The target was a GntR family transcriptional regulator from Actinomadura.

Target sequence: MLITIDETLNIPLADQIAAAVRGAVIRGDFAPGDRLPPAREVATALGVNLHTVLRGYQQLREEGLVDMRRGRATTIAASADAAGLAITEHIRSLVDLARRSGLDEHDLHTAISRAFGTT

Starting binder sequence: PPIPADDMSYNQFIRFIALVAKRAGSDKDIEEVSAEYFIKWNDGEIDDEELFRQVAKVFGVDASDVEELFEEILQ

All structures and binding effects described here were computed, and none was measured.

## Variant 1: I39V

Compared with the starting design, I39V gave a predicted gain in binding. Ile39, in the binder's second helix, lay against target Leu50 and Leu54, and valine kept both contacts with one carbon fewer. The smaller side chain may have fitted this hydrophobic surface more comfortably, though the contacts did not explain the gain. Elsewhere, binder Asn11 lost its hydrogen bond to target Arg55. I39V was carried forward in the new running best.

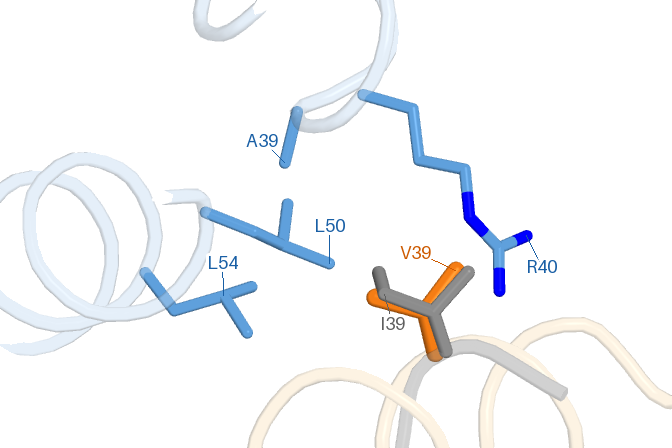
I39V, with the old side chain in gray, the new one in orange, and target Ala39, Arg40, Leu50 and Leu54 in blue. In every panel, a dashed line is a polar contact in that particular model; a bond that most other predictions lack is treated as absent in the text.

## Variant 2: F38W/E45Y

F38W/E45Y was evaluated next, and it hurt predicted binding. Binder Phe38, also in the second helix, touched target Leu54 and Met68, whereas tryptophan kept only Leu54. Loop position 45 made no steady target contact as either glutamate or tyrosine. A poor fit of the larger ring was therefore the likelier cause, although the edits were not tested separately. Neither was kept.

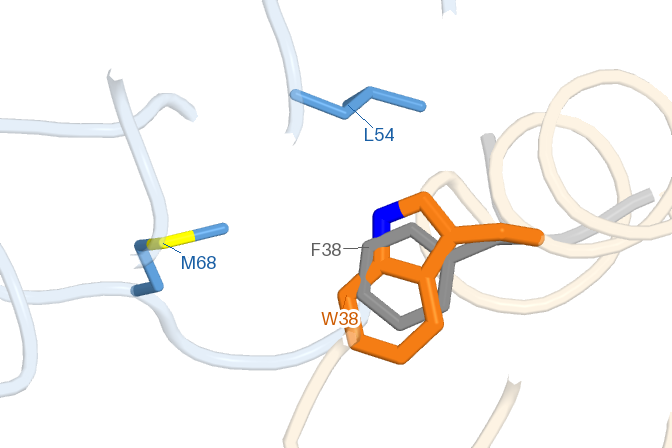
F38W beside target Leu54 and Met68.

## Variant 3: Y10L

Y10L was classed as strongly affinity-reducing in the prediction. Tyr10, in the binder's first helix, had rested against target His51, Leu54, Arg55 and Gln58, with a hydrogen bond to His51 and a backbone hydrogen bond to Gln58. With leucine there, the binder could not be placed reliably on the target. Leucine is hydrophobic but lacks tyrosine's flat ring and hydroxyl, so one or both probably mattered. Tyr10 stayed.

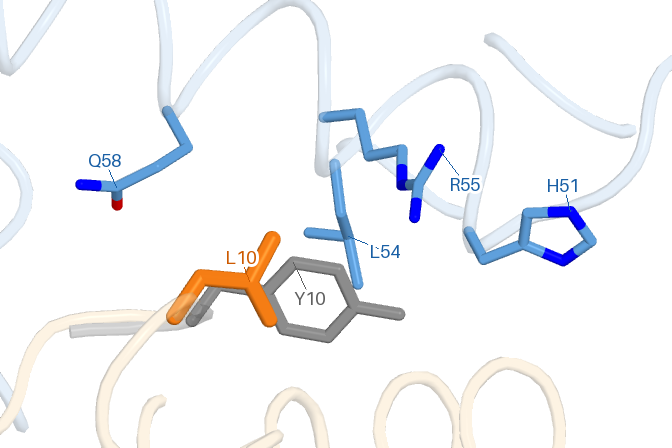
Y10L among target His51, Leu54, Arg55 and Gln58.

## Variant 4: D7E/Y10E

Under D7E/Y10E, modelled binding was far worse, and no dependable bound arrangement emerged. Binder Asp7, in a loop, had formed a salt bridge with target Arg61, and glutamate preserved its charge. The edit at binder position 10 was more drastic, exchanging an aromatic ring for a carboxylate that is costly to shield from water. Given the Y10L result, losing tyrosine was the likely cause. Both edits were dropped.

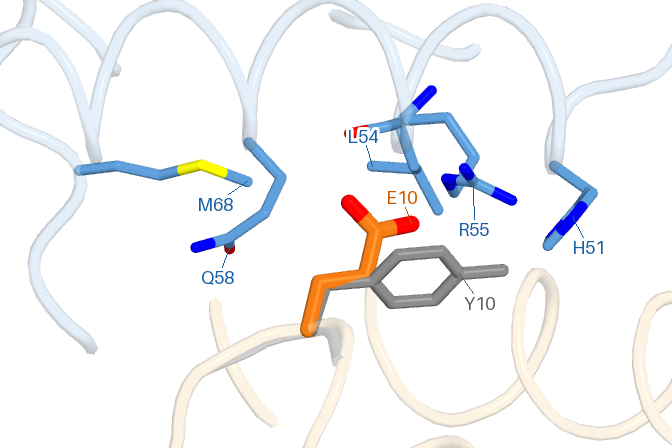
Y10E, with the variant laid onto the earlier design's pose, near target His51, Leu54, Arg55, Gln58 and Met68.

## Variant 5: E31D

With E31D in place, predicted binding stayed level. Glu31, in the binder's second helix, leaned against target His51, and aspartate did the same with an equal charge and a shorter reach. The extra length seemed unnecessary for this contact. The running best was unchanged.

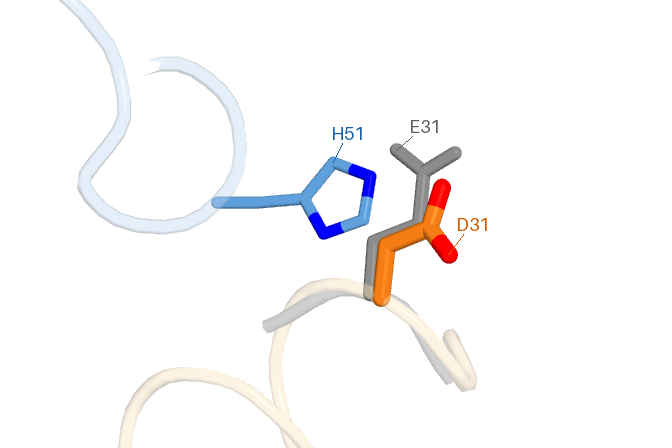
E31D next to target His51.

## Variant 6: F38I

Against the running best, F38I brought a large predicted loss and left the binder without a credible placement. Isoleucine branches close to the backbone and may have been unable to cover target Leu54 and Met68 as phenylalanine had. Together with the tryptophan variant, this suggested that side-chain shape mattered here as well as hydrophobicity. The binder kept Phe38.

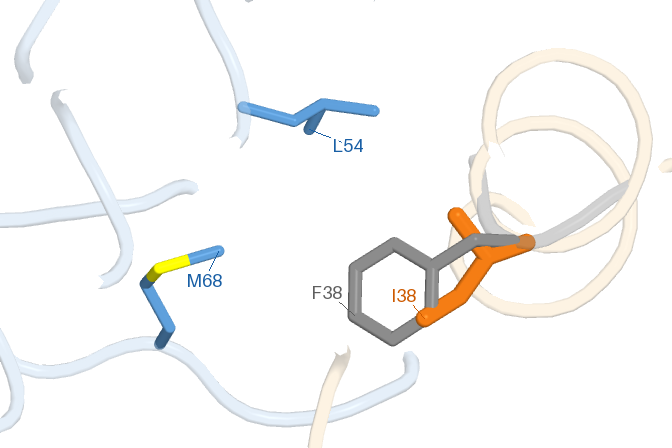
F38I beside target Leu54 and Met68.

## Variant 7: P1D

When evaluated, P1D neither helped nor hurt computed binding. The binder's first residue sat in a loop and had no lasting target contact before or after the edit. The salt bridge from binder Asp7 to target Arg61 disappeared without evident cost, hinting that it contributed little. The edit was not kept.

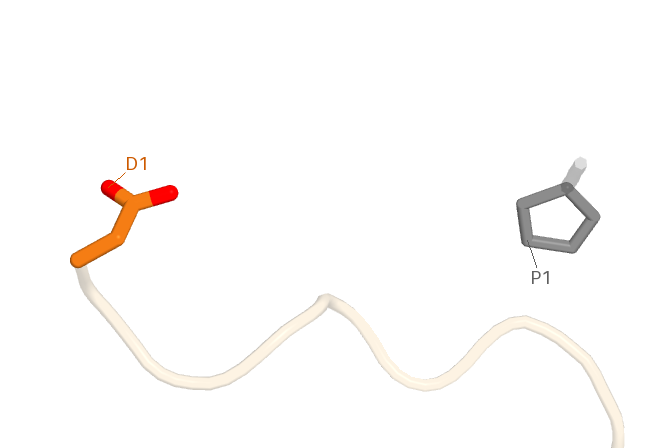
P1D, with the old binder laid onto the new pose and no target residue close enough to draw.

## Variant 8: I14F/E31D

The prediction classed I14F/E31D as affinity-neutral. In the binder's first helix, Ile14 had only grazed target His51, while the larger phenylalanine settled against it. Binder Asp31 maintained its position's contact with the same histidine. Binder Asn11 regained its hydrogen bond to target Arg55, but binder Asp7 lost its salt bridge and binder Tyr10 lost its packing against target Gln58. These changes may have offset one another, and neither edit was adopted.

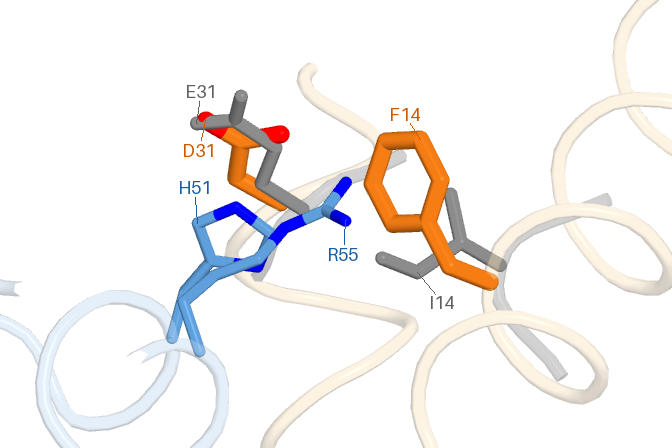
I14F and E31D with target His51 and Arg55.

## Variant 9: G44E

Under G44E, predicted binding was better. Gly44, in the loop after the binder's second helix, had only brushed target Gly71. Glutamate supplied a side chain that lay against both Arg70 and Gly71 in the target's loop. The added contact plausibly helped, and a negative charge may have suited this arginine-rich stretch, although Glu44 formed no salt bridge. G44E joined I39V in the running best.

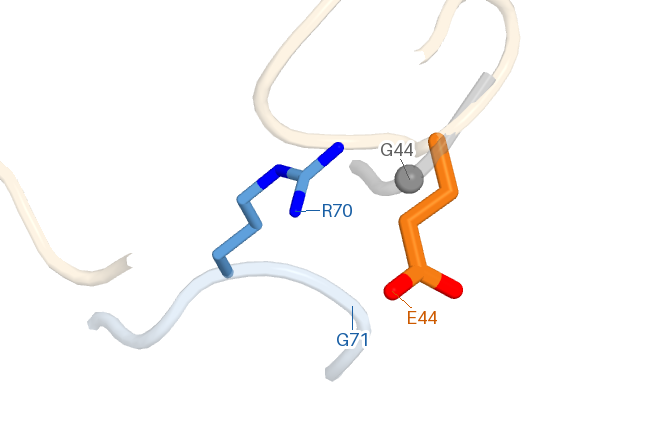
G44E beside target Arg70 and Gly71.

## Variant 10: Y10I/A35I

With Y10I/A35I in place, modelled binding fell sharply, and no trustworthy complex was found. Isoleucine at binder position 10 removed the ring and hydroxyl, as leucine had. Binder Ala35, in the second helix, had nestled against target Leu50 and His51, where a bulkier residue might not fit. Losing tyrosine could have explained the result alone, so the effect of A35I remained unknown. Both edits were discarded.

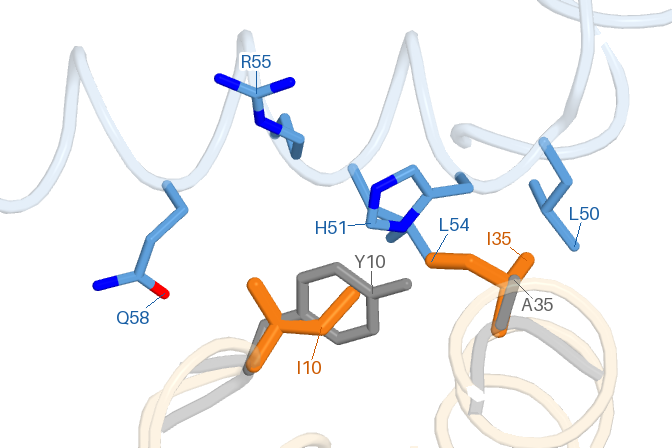
Y10I and A35I, with the variant laid onto the earlier design's pose, among target Leu50, His51, Leu54, Arg55 and Gln58.

## Variant 11: E44W

Relative to the running best, the predicted outcome for E44W was a wash. Tryptophan kept the contact with target Arg70 but not Gly71. Binder Glu31 also lost a hydrogen bond to target His51 that was present in the running best, and binder Phe38 lost touch with target Met68. Aromatic rings can lie favorably against arginine, which may explain why the negative charge was dispensable. The binder retained Glu44.

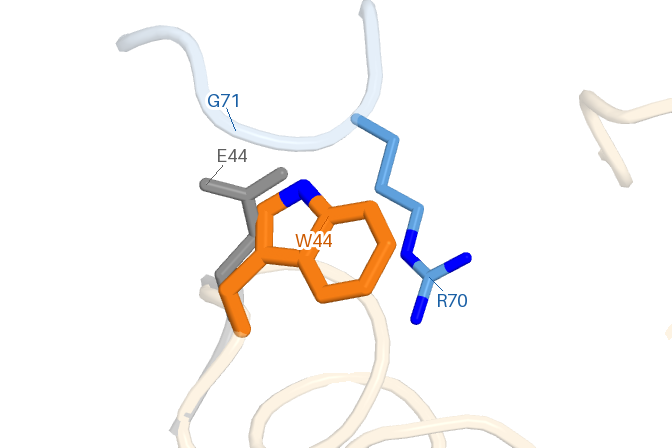
E44W beside target Arg70 and Gly71.

## Variant 12: E31D/N42M

Evaluation of E31D/N42M showed that the pair helped predicted binding. Asn42, near the end of the binder's second helix, had contacted target Arg70 and shared a backbone-to-backbone hydrogen bond with target Gly71. Methionine preserved both and also reached target Arg69, perhaps because its flexible, nonpolar side chain suited the hydrocarbon portion of arginine.

Binder Asp31 still touched target His51 but lacked glutamate's hydrogen bond, and binder Phe38 lost contact with target Met68. Since E31D alone had been neutral, N42M was the likelier source of the gain, though it was never tested alone. Both edits were carried forward.

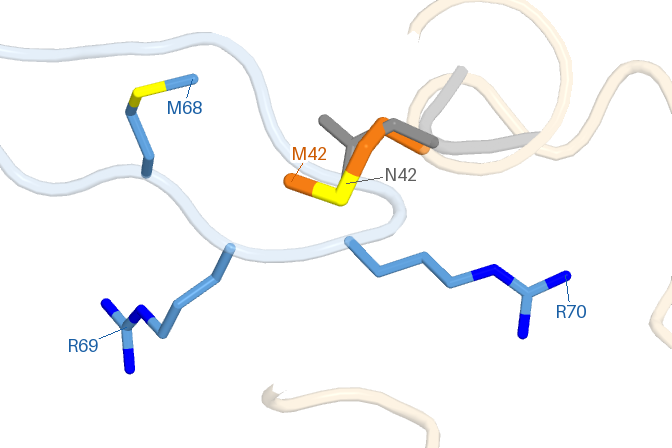
N42M alongside target Met68, Arg69 and Arg70.

## Variant 13: N11T

N11T came out as affinity-neutral in the computation. Asn11, in the binder's first helix, had rested on target Gln58 and hydrogen-bonded to target Glu62. Threonine, whose polar group has less reach, only skimmed both. The lost bond may have been worth little because water can satisfy such polar groups too. The running best kept Asn11.

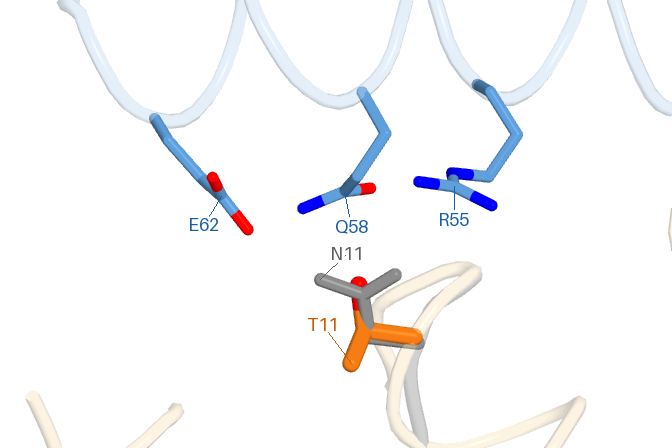
N11T near target Arg55, Gln58 and Glu62.

## Variant 14: D7E

Under D7E, predicted binding was essentially unaffected. The binder's salt bridge to target Arg61 gave way to a backbone hydrogen bond with the same residue. This again suggested that the bridge was dispensable, and pointed to Y10E as the damaging edit in variant 4. D7E was not adopted.

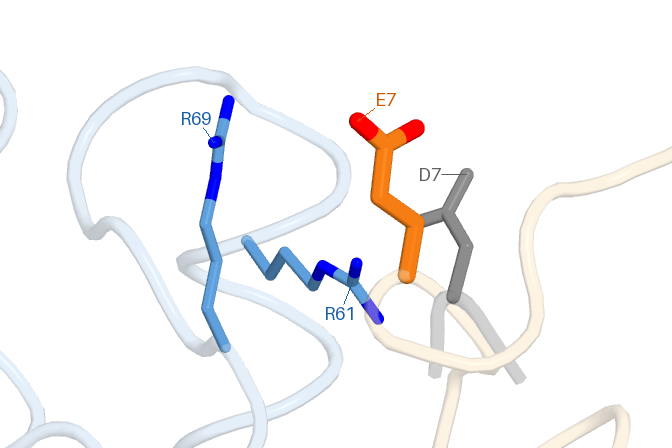
D7E near target Arg61 and Arg69.

## Variant 15: A35L/V39E

With A35L/V39E in place, computed binding fell steeply, and the binder's position became uncertain. Binder Ala35 had touched target Leu50 and His51, while binder Val39 had touched target Arg40, Leu50 and Leu54. Leucine may have crowded the first site, and glutamate may have put a charge against the target's leucines at a cost that Arg40 could not repay. Either edit or both could have been responsible, and neither was kept.

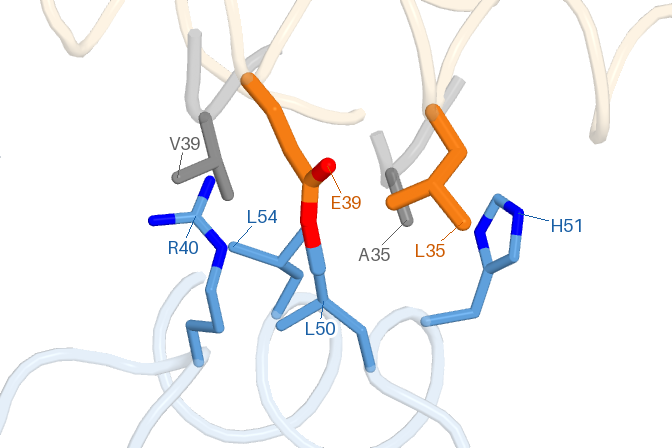
A35L and V39E with target Arg40, Leu50, His51 and Leu54.

## Variant 16: N11T/K22E

Set against the running best, N11T/K22E made no clear difference to predicted binding. Binder Thr11 again made only glancing contact with target Gln58 and Glu62. The charge reversal at position 22, in the binder's first helix, involved no steady target contact before or after. Binder Phe38 recovered its contact with target Met68 without a net benefit. Neither edit was retained.

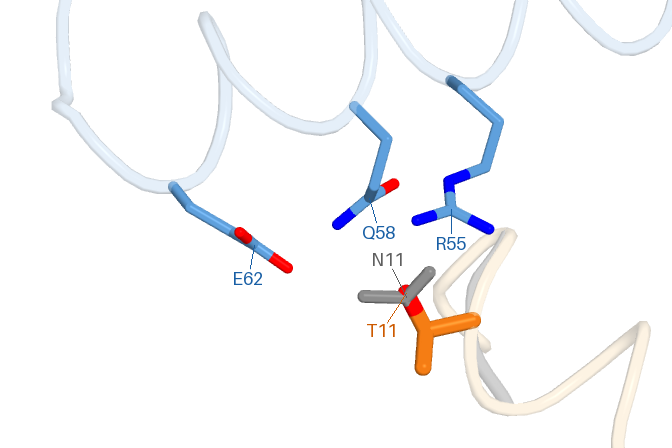
N11T with target Arg55, Gln58 and Glu62.

## The final design

The overall best was variant 12, which carried E31D/I39V/N42M/G44E. It was predicted to bind far better than the starting design, and its interface was modelled with confidence.

Final binder sequence: PPIPADDMSYNQFIRFIALVAKRAGSDKDIDEVSAEYFVKWMDEEIDDEELFRQVAKVFGVDASDVEELFEEILQ

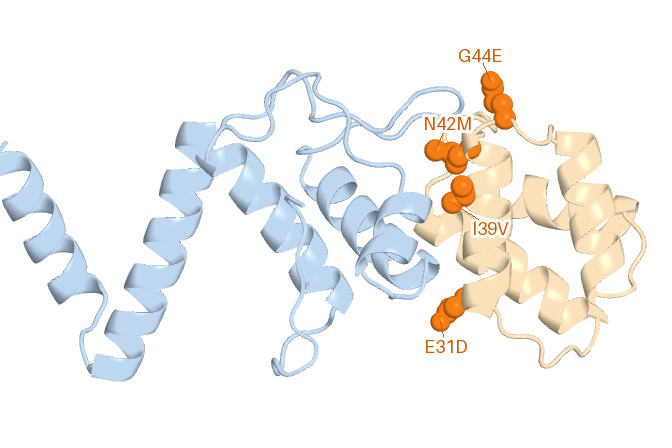
The whole final complex, with the target in pale blue, the binder in pale orange and side chains that differ from the start as orange spheres.

The predictions favored a binder that covered the target's helical surface around Leu50, His51 and Leu54. That meant tyrosine at binder position 10, phenylalanine at 38 and a compact hydrophobic residue at 39, with valine preferred to isoleucine. Alanine was the safest choice at 35, although larger residues were tried only alongside other edits.

At the target's Arg69 to Gly71 loop, the predictions favored side chains long enough to add contact: glutamate or, about equally, tryptophan at binder position 44, and probably methionine at 42. Binder Trp41, Ile46 and Asp48 also held target Arg70, through backbone hydrogen bonds and a salt bridge, but were never varied. Binder Glu45 formed a salt bridge with target Arg40 in the final model. Binder positions 7, 11 and 31 tolerated conservative polar edits.

The changes to avoid, according to the predictions, were replacing binder Tyr10 or Phe38 and combining extra bulk at position 35 with a negative charge at 39.